# Antibody Fv edits against an Actinomycetes DUF1918 domain

The target was a DUF1918 domain-containing protein from Actinomycetes.

Target sequence: MRAAVGDRLHVHSRSVGSTPQVAEVIDVQGADGGPPFRVRYPDGHESVVFPGPDCTVEHLQDAPHSATS

Starting Fv, numbered sequentially along each chain: VH: EVQLVQSGAEVKKPGASVKVSCKASGYGSNDLNIHWVRQAPGQGLEWIGYIYTNWDSITYRRKFQGRVTMTADTSTSTVYMELSSLRSEDTAVYYCARIDYALQTLHYWGQGTLVTVSS VL: DVQVTQSPSSLSASVGDRVTITCRSSQSLQDSDEKENLSWYLHKPGKAPQLLIYEASKRASGVPDRFSGSGSGTDFTLTISSLQPEDFATYYCQQLLYLPFTFGQGTKVEIK

Predicted complex (target, then binder):
């Protein structure tokens, strides 16, 4: 699993019963394009995170057919 | 709770390699995000790098680039750190540690592996 | 690399003393939500390091309330309000905002 700048991560809430949060990847810090990621939440705050096992990635571009520059 | 158990002490000569294992057990042990930290005698803790198997992601501190290799066997929940071209300065206790994702810090630690490099 | 410098390098203290250790980072460790990416560990020879404090001020589970952390940005403090016999150890801070995740050089707390 990989993420790029502009992708959205669906991350765990910090407490039970809270709505899962969606955060935009704004920087990819790991070697080879992996975690940790710097992310921005809808309220504008940023954080650096290692995503947990329940994290999912929403790609802005799902299809490879636009591989032209 | 996650528990990390490391392989036993090693004595090596300069120029050799050492491979230290770190086996994870307990709740969540199939998710291997393992960092390696060492402490040379009389010195502080030094971060070496990490391997995160779910993302096929490995990062080494630049100082160790080219001499360290981290691998994993997910079927046994075990991570390995191999350090090559050993020198006397590599004598240290080597620890593995796992991220706690809620805390975003190194919460679970192995017992340490003493590696002694001497002629 | 972000440098993290502890003060003092060592200190001598008696059981019951209040002990204060400082940690200074070469760059701010605050992300934009006021989260401070600094942890404190206790380390005894022959033992694994033990997490005490995360996010500069939050105690890890099972850590006694005599341990407290404070600070923001570049300046951080670990306080032990009443030193106990089991607290004689070396203490490390670690920044976890920028790779590589660097440690302070350590502060050894010795019995007087």
């Amino acid at each position: 699993m990989r993420a790029a700048v502009g992708d959205r991560l669906h991350v765990h809430s910090r407490s039970v019963g809270s709505t899962p949060q969606v955060a935009e990847v704004i920087d990819v810090q790991g070697a080879d394009g992996g975690p940790p990621f710097r992310v921005r939440y809808p309220d504008g705050h940023e954080s650096v995170v290692f995503p947990g096992p329940d994290c999912t990635v929403e790609h802005l571009q799902d299809a490879p057919h636009s591989a032209t520059s | 709770e996650v528990q990390l158990v490391q392989s036993g002490a090693e004595v090596k000569k300069p120029g050799a390699s050492v491979k230290v294992s770190c086996k994870a057990s307990g709740y969540g042990s199939n998710d291997l995000n393992i960092h390696w930290v060492r402490q040379a005698p009389g010195q502080g803790l030094e971060w070496i790098g990490y391997i995160y198997t779910n993302w096929d992601s490995i990062t080494y501190r630049r100082k160790f680039q080219g001499r360290v290799t981290m691998t994993a066997d997910t079927s046994t929940s075990t991570v390995y750190m191999e350090l090559s071209s050993l020198r006397s300065e590599d004598t240290a206790v080597y620890y593995c540690a796992r991220i706690d994702y809620a805390l975003q810090t190194l919460h679970y630690w192995g017992q340490g592996t003493l590696v002694t490099v001497s002629s | 690399d972000v440098q993290v410098t502890q003060s003092p390098s060592s200190l001598s203290a008696s059981v019951g003393d209040r002990v204060t250790i400082t940690c200074r980072s070469s760059q701010s460790l605050q992300d934009s939500d006021e989260k401070e990416n600094l942890s404190w560990y206790l380390h005894k020879p022959g033992k694994a390091p033990q997490l005490l404090i995360y996010e500069a001020s939050k105690r890890a589970s099972g850590v006694p309330d005599r341990f407290s952390g404070s600070g923001s940005g570049t300046d951080f403090t670990l306080t032990i309000s009443s030193l106990q016999p089991e607290d004689f150890a070396t203490y490390y801070c670690q920044q976890l905002l920028y790779l590589p995740f660097t440690f302070g050089q350590g502060t050894k707390v010795e019995i007087k």

All structures were computer models, and all effects on binding were predicted from them rather than measured.

## 1. VL L99->A

VL L99 lay against target Q29 and P36. Following L99->A, the target was predicted to be bound about as well as by the starting Fv, which remained the reference, the best design so far. Alanine only grazed Q29, but VL L97 and F101 picked up Q29 and P36, possibly compensating.

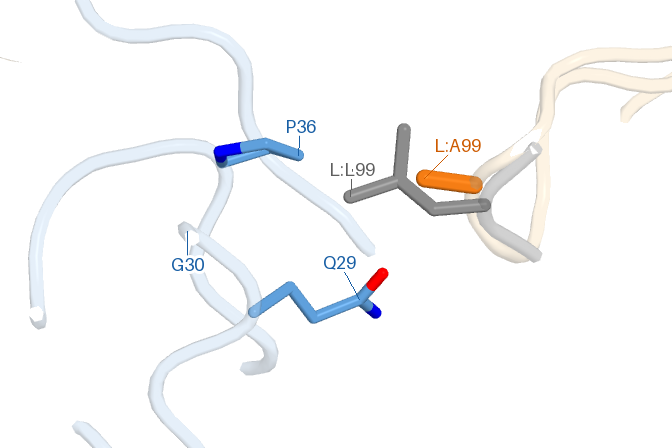
VL L99->A, with the old side chain gray, the new one orange and target Q29, G30 and P36 blue. The close-ups each come from a single predicted structure, whose polar contacts are dashed; only those that persist from model to model count as bonds in the text.

## 2. VH I58->V and VL Y98->F

VH I58 brushed target A31 and D32, and VL Y98 brushed target R38. The binding prediction for I58->V with Y98->F was essentially no change. Valine still grazed A31 and phenylalanine made no lasting contact, suggesting that the deleted methyl and hydroxyl had contributed little.

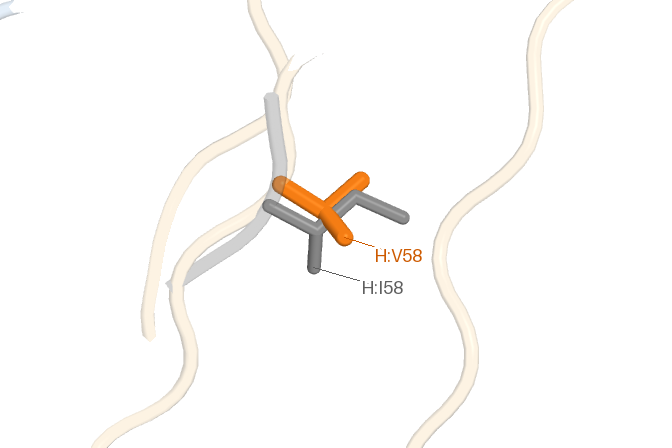
VH I58->V, with no target residue near enough to draw.

## 3. VH Y101->V

VH Y101, in CDR-H3, covered the target loop from F50 to P53. Once Y101->V was made, the modelled interaction was about as strong as before. Valine retained only G52, a loss perhaps offset by new backbone hydrogen bonds from VL L97 and L99 to target Q29.

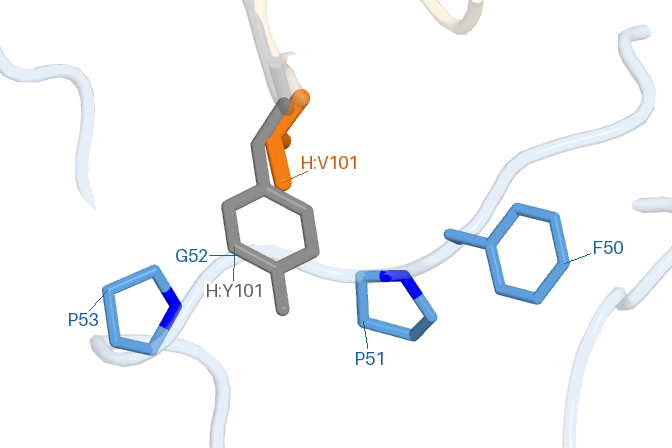
VH Y101->V beside target F50 to P53.

## 4. VH A102->E and VL S32->G

VH A102 had no stable contact, while VL S32 touched target H45 and E46 and hydrogen-bonded to the E46 backbone. In the model, A102->E with S32->G appeared to leave the Fv better at binding, and this design became the reference. Glutamate formed a salt bridge with target R14, whereas glycine barely reached E46 and VL D31 lost its bond to target S47. The charge pair was a plausible cause, but neither edit was tested alone.

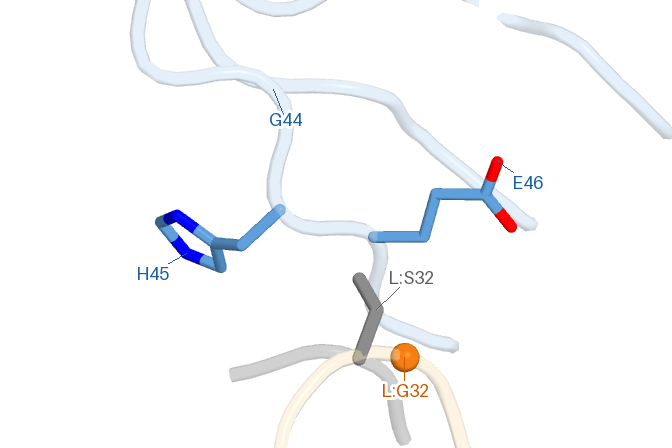
VL S32->G beside target G44, H45 and E46.

## 5. VL Y98->K

VL Y98, in CDR-L3, had no persistent contact in the reference. With Y98->K, the predicted hold on the target tightened, and the edit was carried forward. Lysine only skimmed target Q29; the VL L99 backbone gained a hydrogen bond to that residue, while some contacts elsewhere lapsed. Longer-range attraction to acidic target residues such as D27 may have mattered more than direct contact.

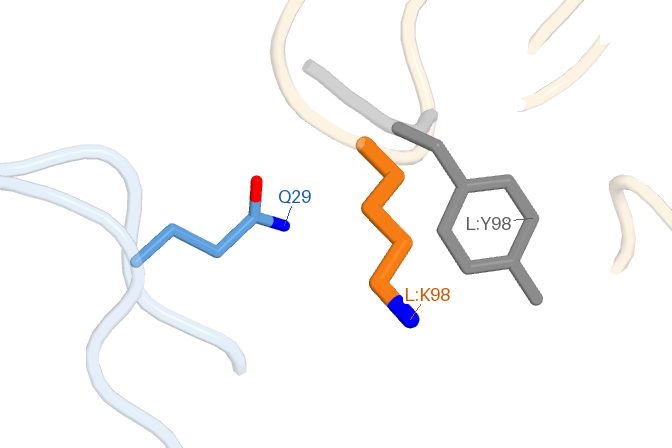
VL Y98->K beside target Q29.

## 6. VL K35->R

VL K35, in CDR-L1, hydrogen-bonded to target S47 and the V48 backbone. Following K35->R, predicted binding matched the reference, which was retained. Arginine made the same bonds, so either basic donor seemed adequate.

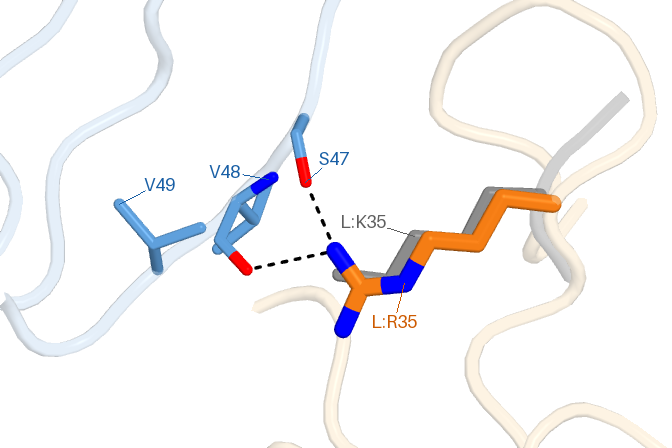
VL K35->R beside target S47, V48 and V49.

## 7. VL L97->Q

VL L97 hydrogen-bonded through its backbone to target Q29. The computed verdict on L97->Q was no appreciable change. The bond survived, as expected of a main-chain contact, and a new salt bridge between VL D31 and target R38 brought no evident benefit.

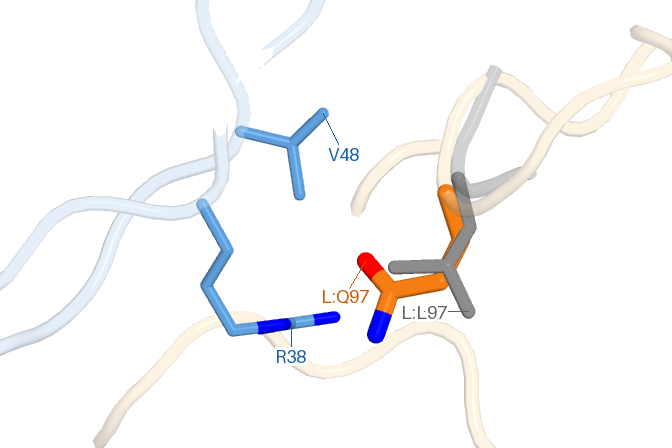
VL L97->Q beside target R38 and V48.

## 8. VL G32->Y and VL K98->T

VL G32 lightly touched target R38 and E46, as VL K98 did target Q29. Once G32->Y and K98->T were made, the predicted interaction was severely undermined, and both were discarded. Tyrosine rested on E46 and threonine still grazed Q29, so the contacts did not explain the drop. Losing the positive charge, losing glycine's backbone freedom, or both could have been responsible.

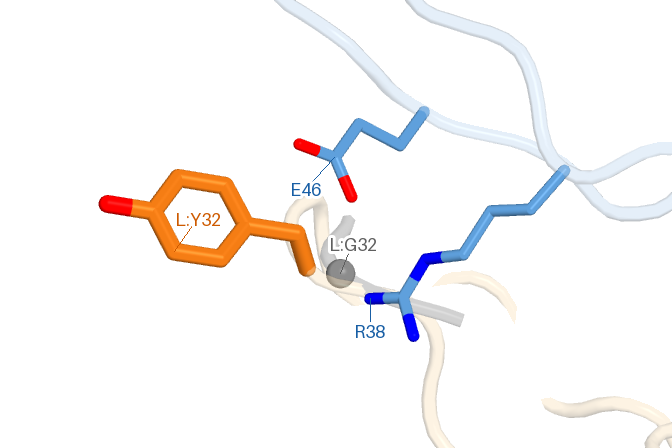
VL G32->Y beside target R38 and E46.

## 9. VL K98->R

VL K98 made only glancing contact with target Q29. In the model, K98->R left the Fv no better or worse at binding, and lysine stayed. Arginine lay against Q29 and formed a salt bridge with target D27, so the tie suggested that charge mattered more than a particular contact.

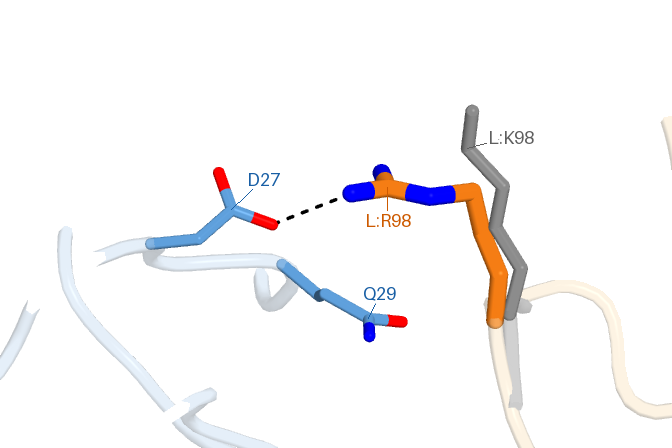
VL K98->R beside target D27 and Q29.

## 10. VH W55->M

VH W55, in CDR-H2, nestled among target M1, R2, A3, P35, F37, P51 and V57. With W55->M, the computed hold was largely unchanged. Methionine kept M1, P35, F37 and P51 and added a main-chain hydrogen bond with M1. This mostly nonpolar patch apparently accepted a flexible hydrophobic chain in place of a ring.

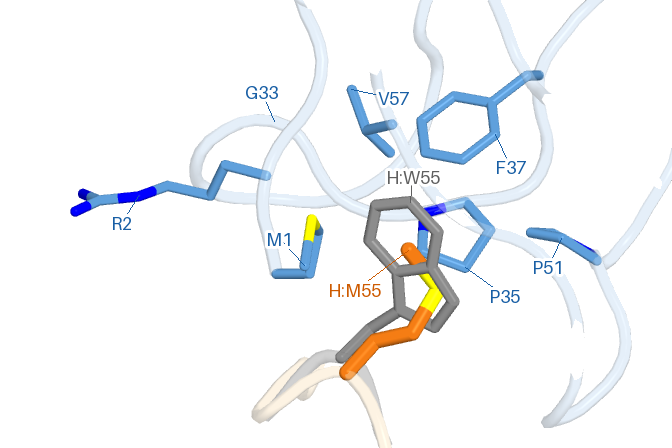
VH W55->M among target residues including M1, P35, F37 and P51.

## 11. VL D33->E

VL D33 just reached target H45. Following D33->E, the target was expected to be bound as well as by the reference. Glutamate found no steady partner, consistent with a peripheral position.

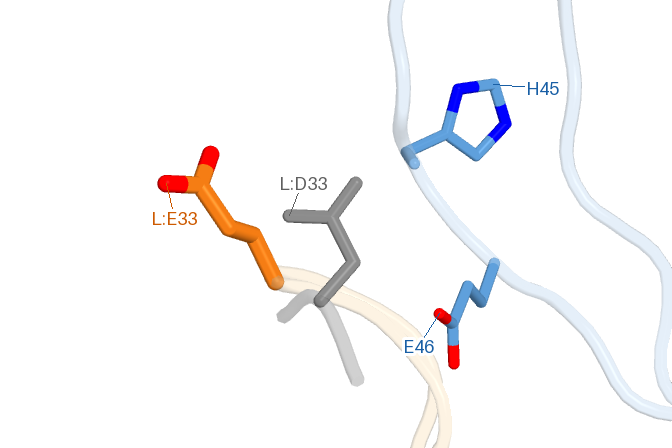
VL D33->E beside target H45 and E46.

## 12. VH S57->R and VL K35->G

VH S57 skimmed target A31, G34 and P35, while VL K35 bonded to target S47 and V48. The binding prediction for S57->R with K35->G was no real change. Arginine hydrogen-bonded to the target backbone at M1, A31 and D32 but approached the like-charged R2, and glycine lost the lysine's bonds. Gains and losses may have cancelled.

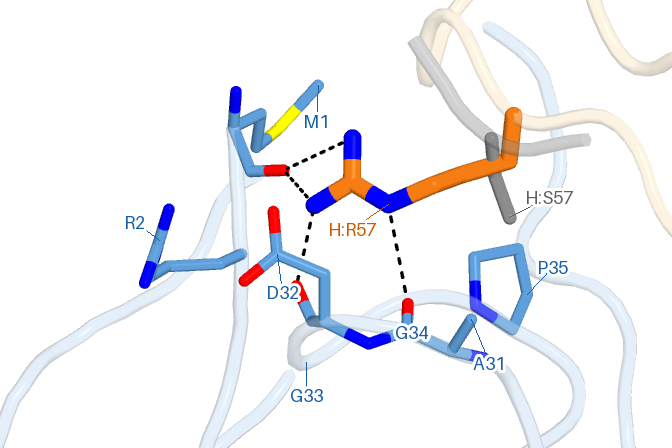
VH S57->R beside target M1, R2 and A31 to P35.

## 13. VH Y52->R and VH S57->W

VH Y52 lay on target P35 and F50 and bonded to the P51 backbone, whereas VH S57 made only faint contacts around target G34. Once Y52->R and S57->W were made, the modelled interaction was weakened, and neither was kept. Arginine preserved the bond but not the packing. Tryptophan contacted much of the patch used by VH W55, which lost target R2, A3 and P35. Either the missing ring at VH 52 or competition between the tryptophans could have accounted for the decline.

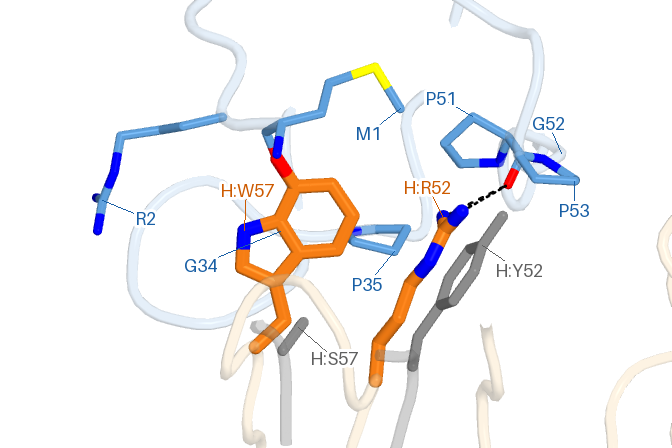
VH Y52->R and S57->W near target residues including M1, R2, P35 and P51.

## 14. VH Q104->R and VL F101->I

VH Q104 touched target V49 and bonded to the F50 backbone, while VL F101 rested against target F50. In the model, Q104->R with F101->I appeared to leave binding much as it was. Arginine bonded instead to target S47 and the V48 backbone, perhaps making up for isoleucine's lack of stable contact.

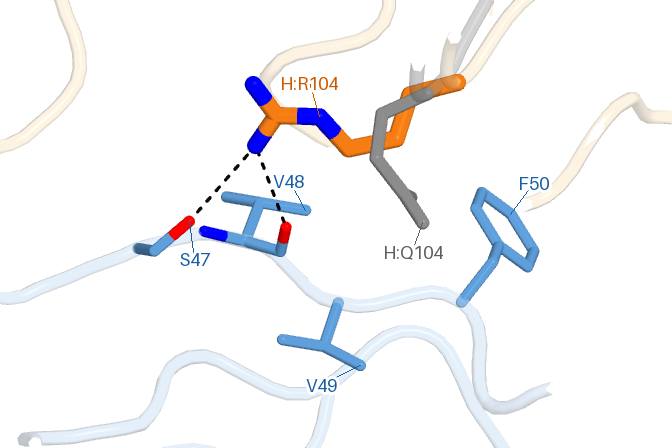
VH Q104->R beside target S47 to F50.

## 15. VH Y52->F and VL D33->L

VH Y52 contacted target P35, F50 and the P51 backbone, and VL D33 grazed target H45. With Y52->F and D33->L, the predicted hold stayed about the same. Phenylalanine lost the hydrogen bond but packed against all three residues, and leucine made no lasting contact. The hydroxyl at VH 52 therefore seemed dispensable.

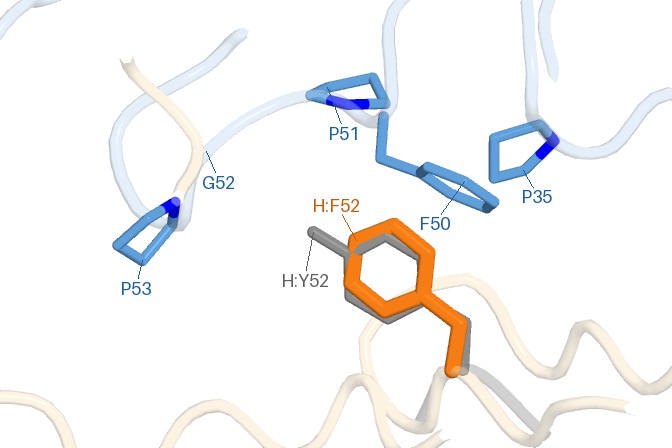
VH Y52->F beside target P35 and F50 to P53.

## 16. VL L99->P

VL L99 touched target Q29 and P36 and bonded to Q29 through its backbone. Following L99->P, computed binding was level with the reference. Proline, which has no amide hydrogen, kept only the Q29 packing. New CDR-L1 contacts with target R38 and E46 may have compensated.

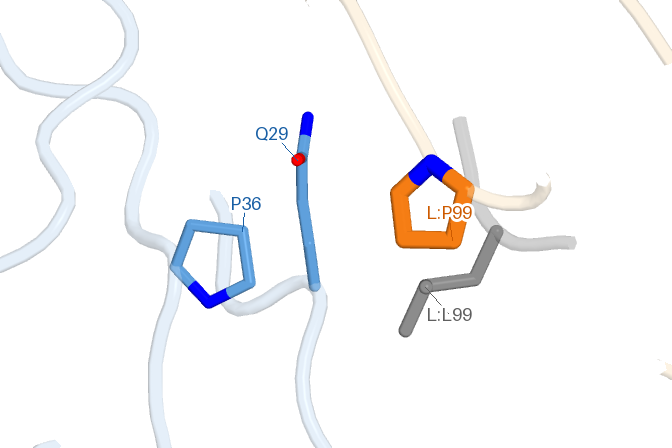
VL L99->P beside target Q29 and P36.

## 17. VH D31->T

VH D31, in CDR-H1, leaned on target P53. The prediction for D31->T was neither gain nor loss. Threonine made the same contact, which apparently needed no negative charge.

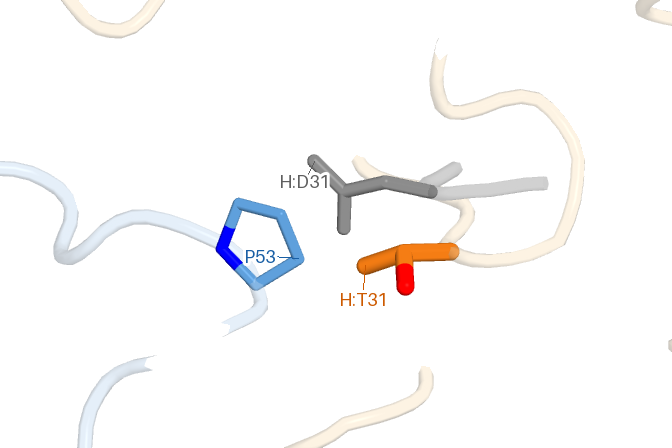
VH D31->T beside target P53.

## 18. VL F101->L

VL F101, in CDR-L3, sat against target F50. Once F101->L was made, the predicted interaction was strengthened, and this design became the reference. Leucine kept the F50 contact while CDR-H2 contacts shifted: VH Y50, W55 and D56 gained target P35, C55 and the M1 backbone, respectively. VH Y50 and Y52 lost F50, and Y52 also lost its bond to target P51. A smaller side chain that still reached F50, unlike the earlier isoleucine, may have let the target settle more favorably.

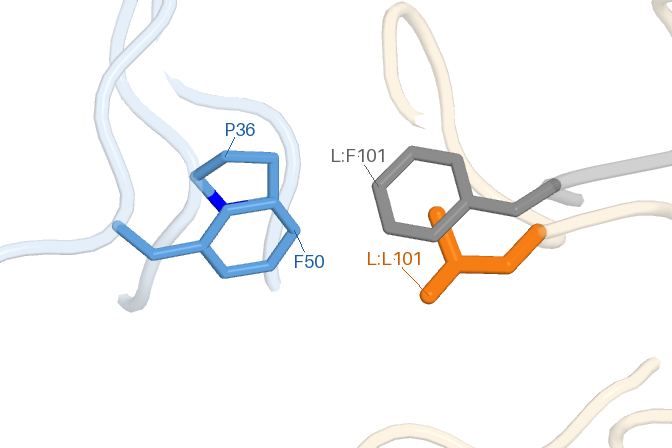
VL F101->L beside target P36 and F50.

## What the predictions favored

Design 18 was the best overall, carrying VH A102->E and VL S32->G, Y98->K and F101->L. It was predicted to bind far better than the starting Fv, with moderate confidence in the modelled interface.

Final Fv: VH: EVQLVQSGAEVKKPGASVKVSCKASGYGSNDLNIHWVRQAPGQGLEWIGYIYTNWDSITYRRKFQGRVTMTADTSTSTVYMELSSLRSEDTAVYYCARIDYELQTLHYWGQGTLVTVSS VL: DVQVTQSPSSLSASVGDRVTITCRSSQSLQDGDEKENLSWYLHKPGKAPQLLIYEASKRASGVPDRFSGSGSGTDFTLTISSLQPEDFATYYCQQLLKLPLTFGQGTKVEIK

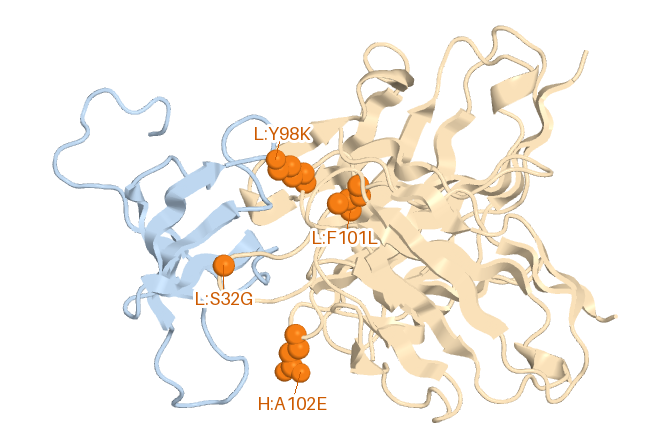
The final complex, with the target pale blue, the Fv pale orange and side chains that differ from the start as orange spheres.

The modelled interface centred on two nonpolar sites. Target F50 was surrounded by VH H35, I99, Y101 and Q104 and VL L101, while the patch around target P35, F37 and P51 held VH W55. Hydrogen bonds from CDR-L1 to the target's E46 to V48 strand, and from the CDR-L3 backbone to target Q29, flanked these sites.

The predictions most clearly favored leucine at VL 101 and a positive side chain at VL 98, and they accepted either tryptophan or methionine at VH 55. Glutamate at VH 102 and glycine at VL 32 were supported only as a pair, and the salt bridge to target R14 was absent from the final model. VH 31 and 101 and VL 33, 35, 97 and 99 tolerated the replacements tried, and extra contacts alone did not ensure a gain. The predictions argued against two combinations: bulk at VL 32 with loss of the charge at VL 98, and arginine in place of the ring at VH 52 with a second tryptophan at VH 57.